A methionine in a helix, just after an asparagine and a proline, marks the binding site on this bacterial GntR family transcriptional regulator. The binder is a 64-residue miniprotein. All structures are computed, as is every judgment that a swap strengthens, weakens or preserves binding, and none is measured.

Target sequence: MFILNPNAGEPIYRQLVEQIRRLIASGQLQPGTEMPSVRELANNNAINPMTISKAYSLLEAEGLLERQRGKPMTVASSERPTEDETKRLLRIQPQLQQLIQAARQLQLSHEAVLQEVARQLAAP

Starting binder sequence: PPPTPEEREARALYRRFYERFADNDALTARQFDRRVAAEGVSPEVVAIFYDLVLNGLFDSLRRQ

This is the structural model for those sequences.
């Protein structure tokens, strides 16, 4: 499933994170899919299990994987029945702060920014 | 309840290993296991340590 090269000049955890992102985006890893265990990946790729664990934790923090008690990590669904919208909005706070700072530097009006965001949210 | 002495020791071992090895791309799974064995800690500490690494208790330790 994964091609990980310790000599590629990029950390293995980043290689793993990017490959999983691509598999999810392409639909090859669908929501609810169980990921291989940390031990399984570490042994199969002859890689330190802490590197695998770091990659999985980063993907969990991004909301692409979710942890279930006593079960393997799974690919996150687009809908999470236990997380309300206020909590989901907190996940985009860093991106919002970057947008706000750039809008201020470019002296964009609040109306212009809100209109462009609405336009792009409505786009497919 | 408060962590047992073994849980505290396993968490300390986990933090030390994470700092040294989480980004060590040259370390294999077998070498990792040998480094854990070389610590000479009790079987209970080893079991808790591997639960932290392998089975998803990782995030709770990061928040301490």
């Amino acid at each position: 499933m994964f091609i990980l090269n310790p000599n590629a000049g990029e950390p293995i955890y980043r290689q793993l994170v990017e490959q999983i992102r691509r598999l999810i985006a392409s639909g090859q890893l669908q929501p609810g899919t169980e990921m291989p265990s940390v031990r399984e990946l570490a042994n199969n790729n002859a890689i330190n299990p802490m590197t695998i664990s770091k990659a999985y934790s980063l993907l969990e923090a991004e909301g692409l994987l979710e942890r279930q008690r006593g079960k393997p990590m799974t690919v996150a669904s687009s809908e999470r029945p236990t997380e309300d919208e206020t909590k989901r909005l907190l996940r985009i706070q860093p991106q919002l702060q970057q947008l706000i700072q750039a809008a201020r530097q470019l002296q964009l009006s609040h109306e212009a920014v809100l209109q462009e965001v609405a336009r792009q949210l409505a786009a497919p | 309840p408060p962590p047992t002495p073994e849980e505290r020791e396993a968490r300390a071992l986990y933090r030390r290993f994470y700092e040294r090895f989480a980004d060590n791309d040259a370390l294999t799974a077998r070498q990792f296991d040998r480094r854990v064995a070389a610590e000479g800690v009790s079987p209970e500490v080893v079991a808790i340590f591997y639960d932290l690494v392998l089975n998803g208790l990782f995030d709770s330790l990061r928040r301490q």

In the starting model, the binder's Tyr14, Phe17, Tyr18, Phe32, Phe49 and Val53 gather around the target's Met50. The binder's Asp23 and Asp33 form salt bridges with the target's Lys54 and Arg39, respectively. Each mutant carries one swap and is compared with the working design, the best sequence up to that point.

## Phe17 to Tyr

For the Phe17 to Tyr mutant, predicted binding deteriorates sharply. Phe17, in the binder's first helix, rests against the target's Met50. With tyrosine there, the complex cannot be modelled reliably, so no new contacts can be assigned. The swap adds only a hydroxyl, which may be hard to accommodate in the nonpolar cluster around the methionine. Phe17 stays.

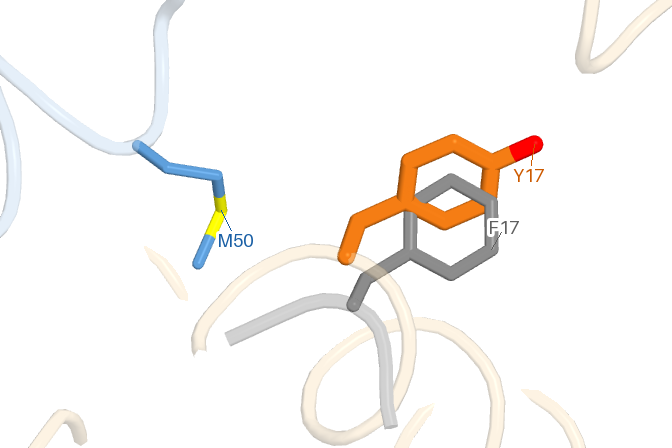
Phe17 to Tyr beside the target's Met50, with the old side chain in gray, the new one in orange and target residues in blue. Here and below, any dashes link polar atoms that lie close in one sampled model; the description keeps to bonds found in a majority of the models.

## Phe58 to His

The predicted effect of Phe58 to His on binding is favorable. Neither side chain at this binder loop position makes a lasting contact with the target. Elsewhere, the binder's Asp25 comes to rest against the target's Pro11, but the contacts offer no direct explanation for the gain. His58 enters the working design.

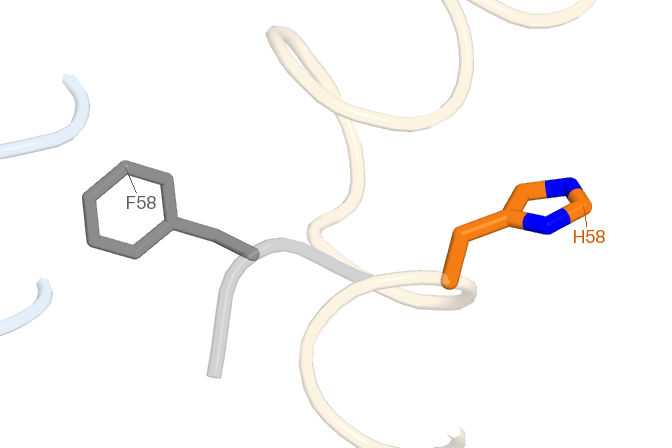
Phe58 to His, with the old binder laid onto the new pose and no target residue near enough to draw.

## Asp33 to Trp

The calculations indicate that Asp33 to Trp disfavors complex formation. Asp33, in the binder's second helix, pairs with the target's Arg39. Tryptophan gives up that salt bridge and lies against the target's Pro49, while the binder's Arg62 approaches the like-charged Arg67 of the target. The new nonpolar contact apparently does not make up for the poorer charge pairing, and Asp33 is retained.

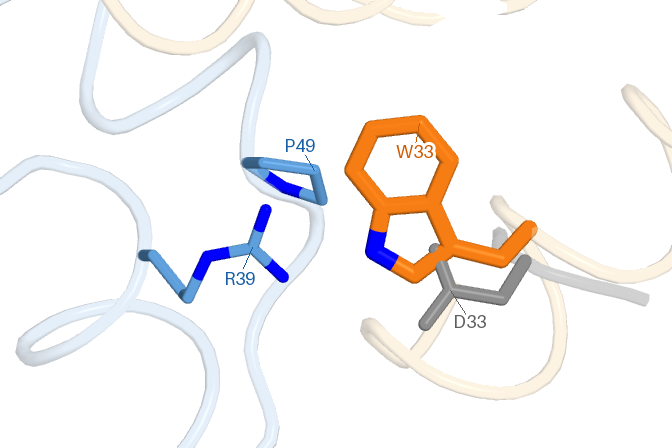
Asp33 to Trp with the target's Arg39 and Pro49.

## Asn55 to Glu

Asn55 to Glu probably brings a loss in affinity. This residue of the binder's third helix has a backbone hydrogen bond with the target's Arg67, which survives the swap, but the new carboxylate forms no salt bridge. The binder's Arg62 gains hydrogen bonds to the target's Ser53 and Ser57 and also moves close to Arg67. Repulsion between the arginines may contribute, although these mixed changes leave the cause uncertain. The swap is dropped.

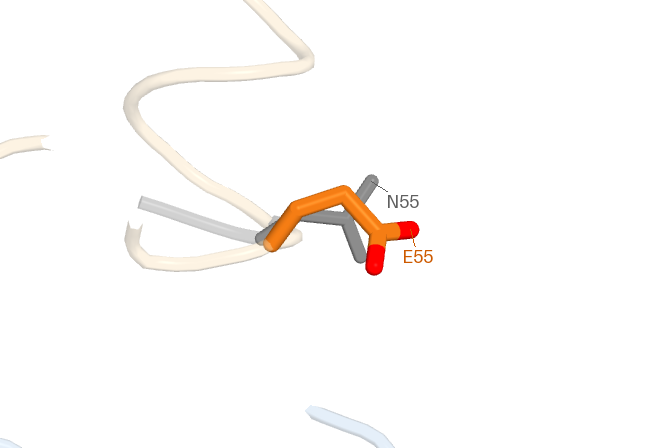
Asn55 to Glu, with no target residue close enough to be shown.

## Phe32 to Leu

In the model, Phe32 to Leu seems to hurt binding severely. From the binder's second helix, the phenyl ring lies across the target's Asn48, Pro49 and Met50. The leucine mutant has no dependable placement on the target. Leucine is also hydrophobic, so the result suggests that this stretch calls for the breadth and flat face of a ring. Phe32 is kept.

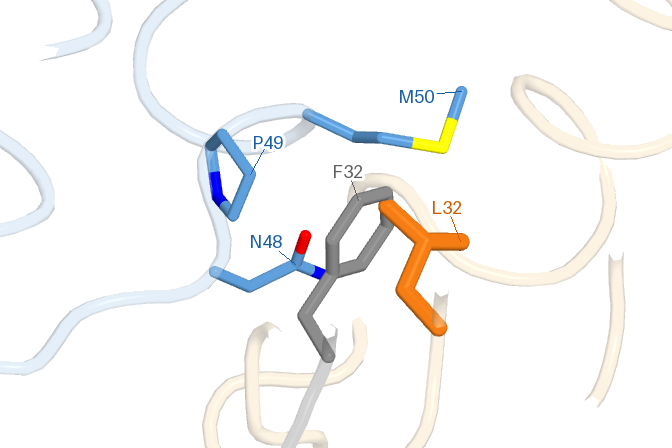
Phe32 to Leu against the target's Asn48, Pro49 and Met50.

## Ala22 to Lys

With Ala22 to Lys, predicted binding is down. Ala22 sits in the loop after the binder's first helix and has a backbone hydrogen bond with the target's Thr51. Lysine loses this bond and only grazes the target's Met50, Thr51 and Lys54. A long side chain may keep the loop from settling close enough for its backbone to engage. The working design keeps alanine.

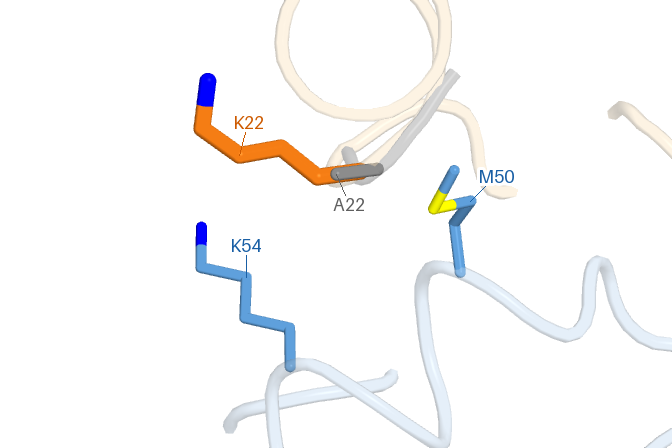
Ala22 to Lys near the target's Met50 and Lys54.

## Asp33 to Phe

For the Asp33 to Phe mutant, binding to the target probably deteriorates greatly. Phenylalanine cannot reproduce the aspartate's salt bridge with the target's Arg39, and the modelled complex is too uncertain to show any replacement contact. Both aromatic swaps at this position remove the negative charge, which is their likely shared defect. The contacts do not explain why phenylalanine fares worse than tryptophan. Asp33 again stays.

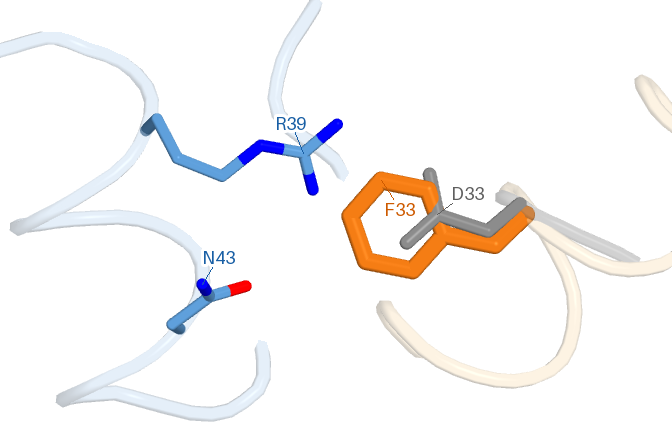
Asp33 to Phe, laid onto the earlier design's pose, with the target's Arg39 and Asn43.

## Asp23 to Phe

The computed effect of Asp23 to Phe on binding is detrimental. The binder's loop aspartate forms a salt bridge with the target's Lys54, whereas phenylalanine simply leans on that lysine and on the target's Tyr13. The binder's Asp25 also loses touch with the target's Pro11, as does the binder's Phe49 with the target's Met50. Nonpolar contact appears to be a poor substitute for the ion pair, and the swap is not adopted.

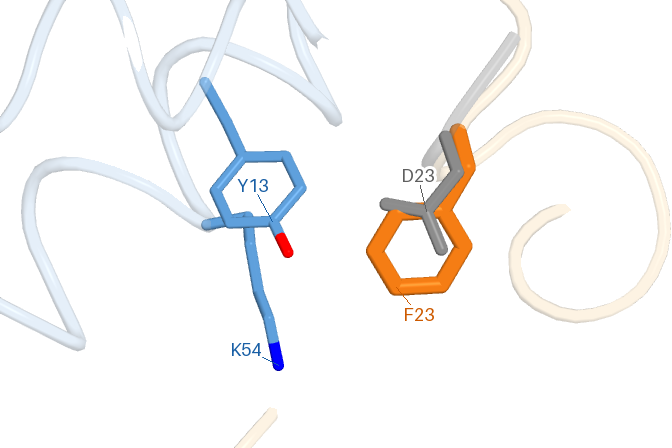
Asp23 to Phe beside the target's Tyr13 and Lys54.

## Ala29 to Val

According to the calculations, Ala29 to Val disfavors the complex. Ala29, in the binder's second helix, touches the target's Ala42. Valine keeps that contact and reaches the target's Pro49, but the binder's Phe49 parts from the target's Met50. Branching close to the backbone suits helices poorly and may shift the fit around the methionine. Valine is set aside.

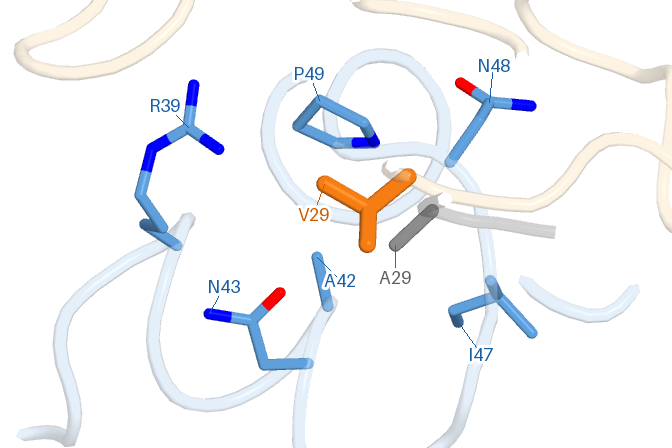
Ala29 to Val among the target's Arg39, Ala42, Asn43, Ile47, Asn48 and Pro49.

## Ala22 to Glu

The likely result of Ala22 to Glu is a loss in affinity. The backbone hydrogen bond with the target's Thr51 disappears, and glutamate finds no stable partner. Neighboring binder residues change too. Phe21 trades its backbone bond with the target's Asn48 for contacts with the target's Tyr13, Met50 and Thr51. Asp23 loses its salt bridge to the target's Lys54, and Leu27 no longer rests against Asn48.

Long side chains of either charge thus break the Thr51 bond, suggesting that size matters more than charge here. Ala22 remains.

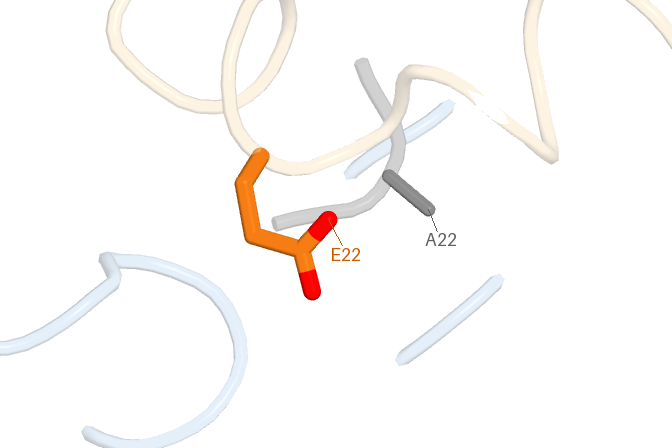
Ala22 to Glu, with the old binder superimposed on the new pose and no target residue within drawing range.

## Tyr50 to Trp

Tyr50 to Trp is expected to hurt binding badly. The tyrosine, in the binder's third helix, only brushes the target's Arg39. Tryptophan instead sits against the target's Pro49, and the binder's Asp25 loses its contact with the target's Pro11. The larger ring may crowd a proline already covered by the binder's Phe32 and Val53, though the contacts do not account for so large a loss. Tyr50 is retained.

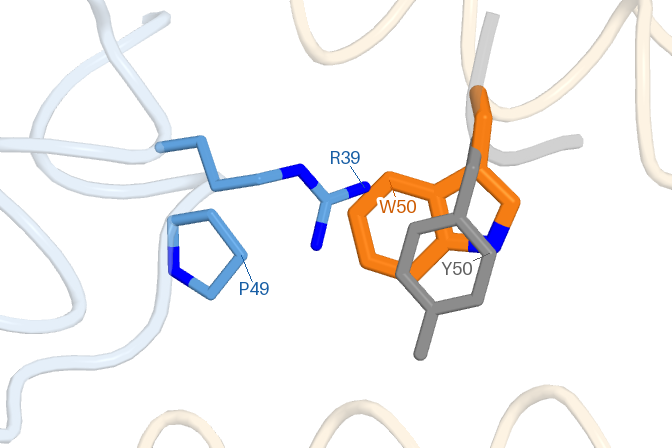
Tyr50 to Trp with the target's Arg39 and Pro49.

## Ala29 to Asp

With Ala29 to Asp, predicted binding is up. Aspartate preserves the alanine's contact with the target's Ala42 and extends to the target's Ala46, without forming a salt bridge. Unlike valine, it neither engages the target's Pro49 nor separates the binder's Phe49 from the target's Met50. The direction of the added bulk may therefore matter, and a negative charge generally suits the start of a helix, where this residue lies. Asp29 joins His58 in the working design.

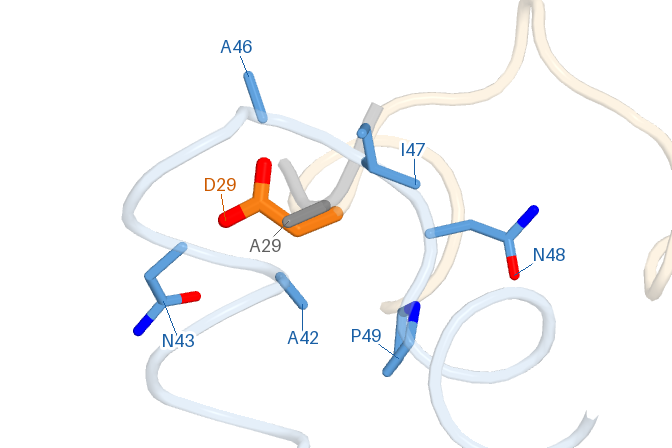
Ala29 to Asp among the target's Ala42, Asn43, Ala46, Ile47, Asn48 and Pro49.

## Phe21 to Tyr

For the Phe21 to Tyr mutant, binding probably persists about unchanged. Either residue, at the end of the binder's first helix, makes a backbone hydrogen bond with the target's Asn48. The same added hydroxyl is very costly at binder position 17, where the ring itself meets the target. Here the contact runs through the main chain, which may explain the tolerance. The working design keeps Phe21.

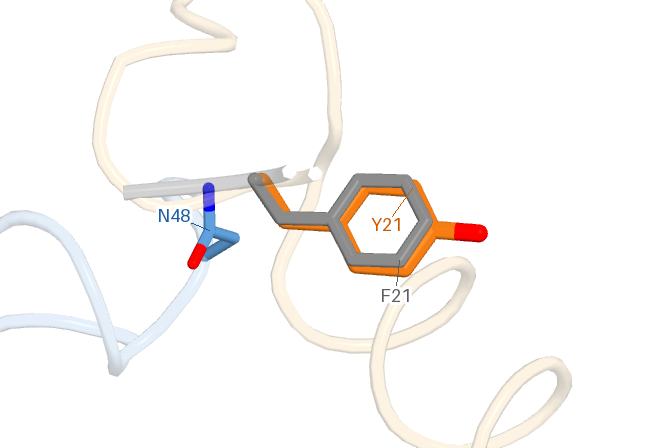
Phe21 to Tyr next to the target's Asn48.

## Asp23 to Glu

The predicted effect of Asp23 to Glu on binding is essentially neutral. In the current working design, Asp23 touches the target's Tyr13 and forms a salt bridge with the target's Lys54, and glutamate does both. Together with the phenylalanine mutant, this suggests that the negative charge matters more than its exact reach. With no clear gain, Asp23 stays.

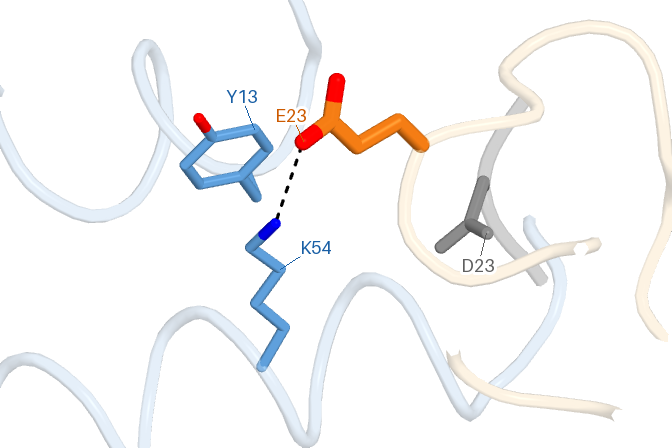
Asp23 to Glu beside the target's Tyr13 and Lys54.

## Phe32 to Leu with Asp29 present

The calculations indicate that Phe32 to Leu strongly disfavors complex formation in this background too. Phenylalanine still spans the target's Asn48, Pro49 and Met50, and leucine again leaves the binder's position unresolved. The nearby Asp29 of the binder evidently does not relieve the dependence on the ring, so Phe32 is kept.

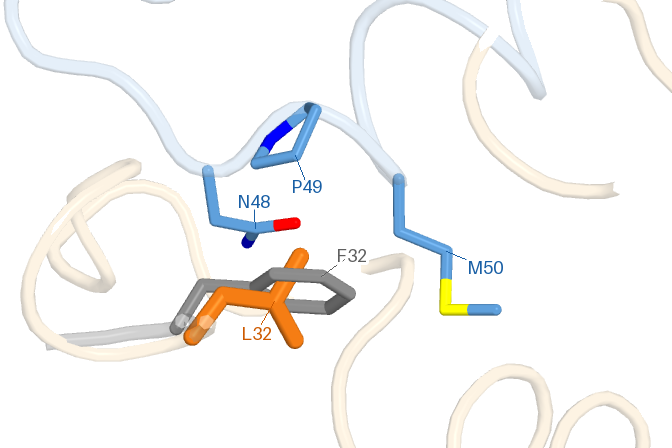
Phe32 to Leu, laid onto the earlier design's pose, with the target's Asn48, Pro49 and Met50.

## Leu54 to Glu

Leu54 to Glu probably brings a gain in affinity. The leucine, in the binder's third helix, lies against the target's Val38 and Arg39. Glutamate contacts the target's Ser37 and Val38, hydrogen bonds to the backbone of Val38 and Arg39, and adds a backbone hydrogen bond with the target's Arg67. Val38 and Arg39 begin a target helix, where backbone NH groups lack partners within the helix, so the carboxylate plausibly acts as a cap that leucine cannot provide.

Elsewhere, the binder's Ala22 gains contact with the target's Lys54, while the binder's Phe17 and Val53 draw away from the target's Met50. The new polar bonds appear to outweigh these losses, and Glu54 is carried forward.

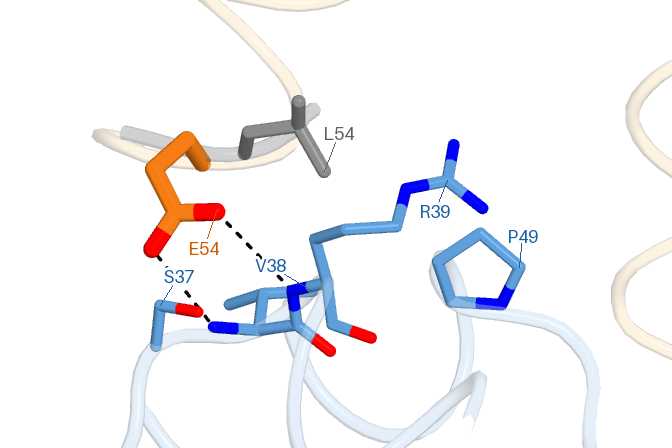
Leu54 to Glu with the target's Ser37, Val38, Arg39 and Pro49.

## The resulting design and what the site favors

The best design overall combines Ala29 to Asp, Leu54 to Glu and Phe58 to His. It is predicted to bind far better than the starting binder, and its interface is modelled with confidence.

Final binder sequence: PPPTPEEREARALYRRFYERFADNDALTDRQFDRRVAAEGVSPEVVAIFYDLVENGLHDSLRRQ

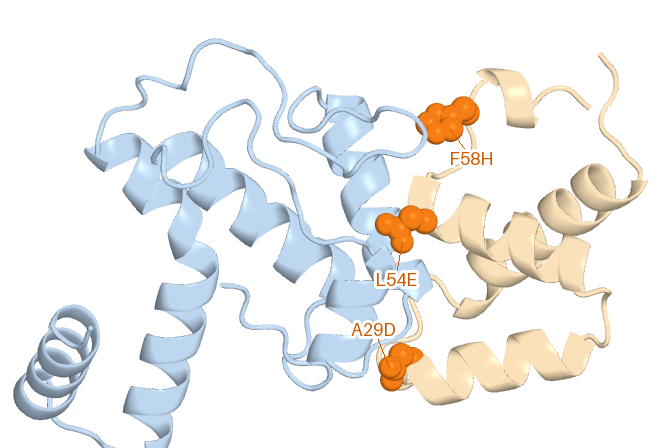
The whole final complex, with the target in pale blue, the binder in pale orange and the side chains that differ from the start as orange spheres.

The predictions favor a nonpolar, largely aromatic cover over the target's Asn48, Pro49 and Met50. The binder's Phe32 is central to it, accompanied by Tyr14, Tyr18, Phe49 and Val53, whose contributions are untested. Around this patch they favor acidic binder residues: Asp33 for the target's Arg39, aspartate or glutamate at position 23 for the target's Lys54, Glu54 for the backbone of the target's Val38 and Arg39, and Asp29 beside the target's Ala42 and Ala46. A small residue at binder position 22 appears to preserve the backbone bond with the target's Thr51. Binder position 21 accepts phenylalanine or tyrosine, and histidine is preferred to phenylalanine at position 58 for reasons the contacts leave open.

The binder changes that the predictions disfavor are aromatic rings in place of the salt-bridging acids, leucine at position 32, long charged side chains at 22, tyrosine at 17, valine at 29, tryptophan at 50 and glutamate at 55. Extra nonpolar contact with the target's Pro49 accompanies weaker predicted binding in each mutant that adds it, so the models favor matching the surrounding charges and backbone groups over adding bulk at the center.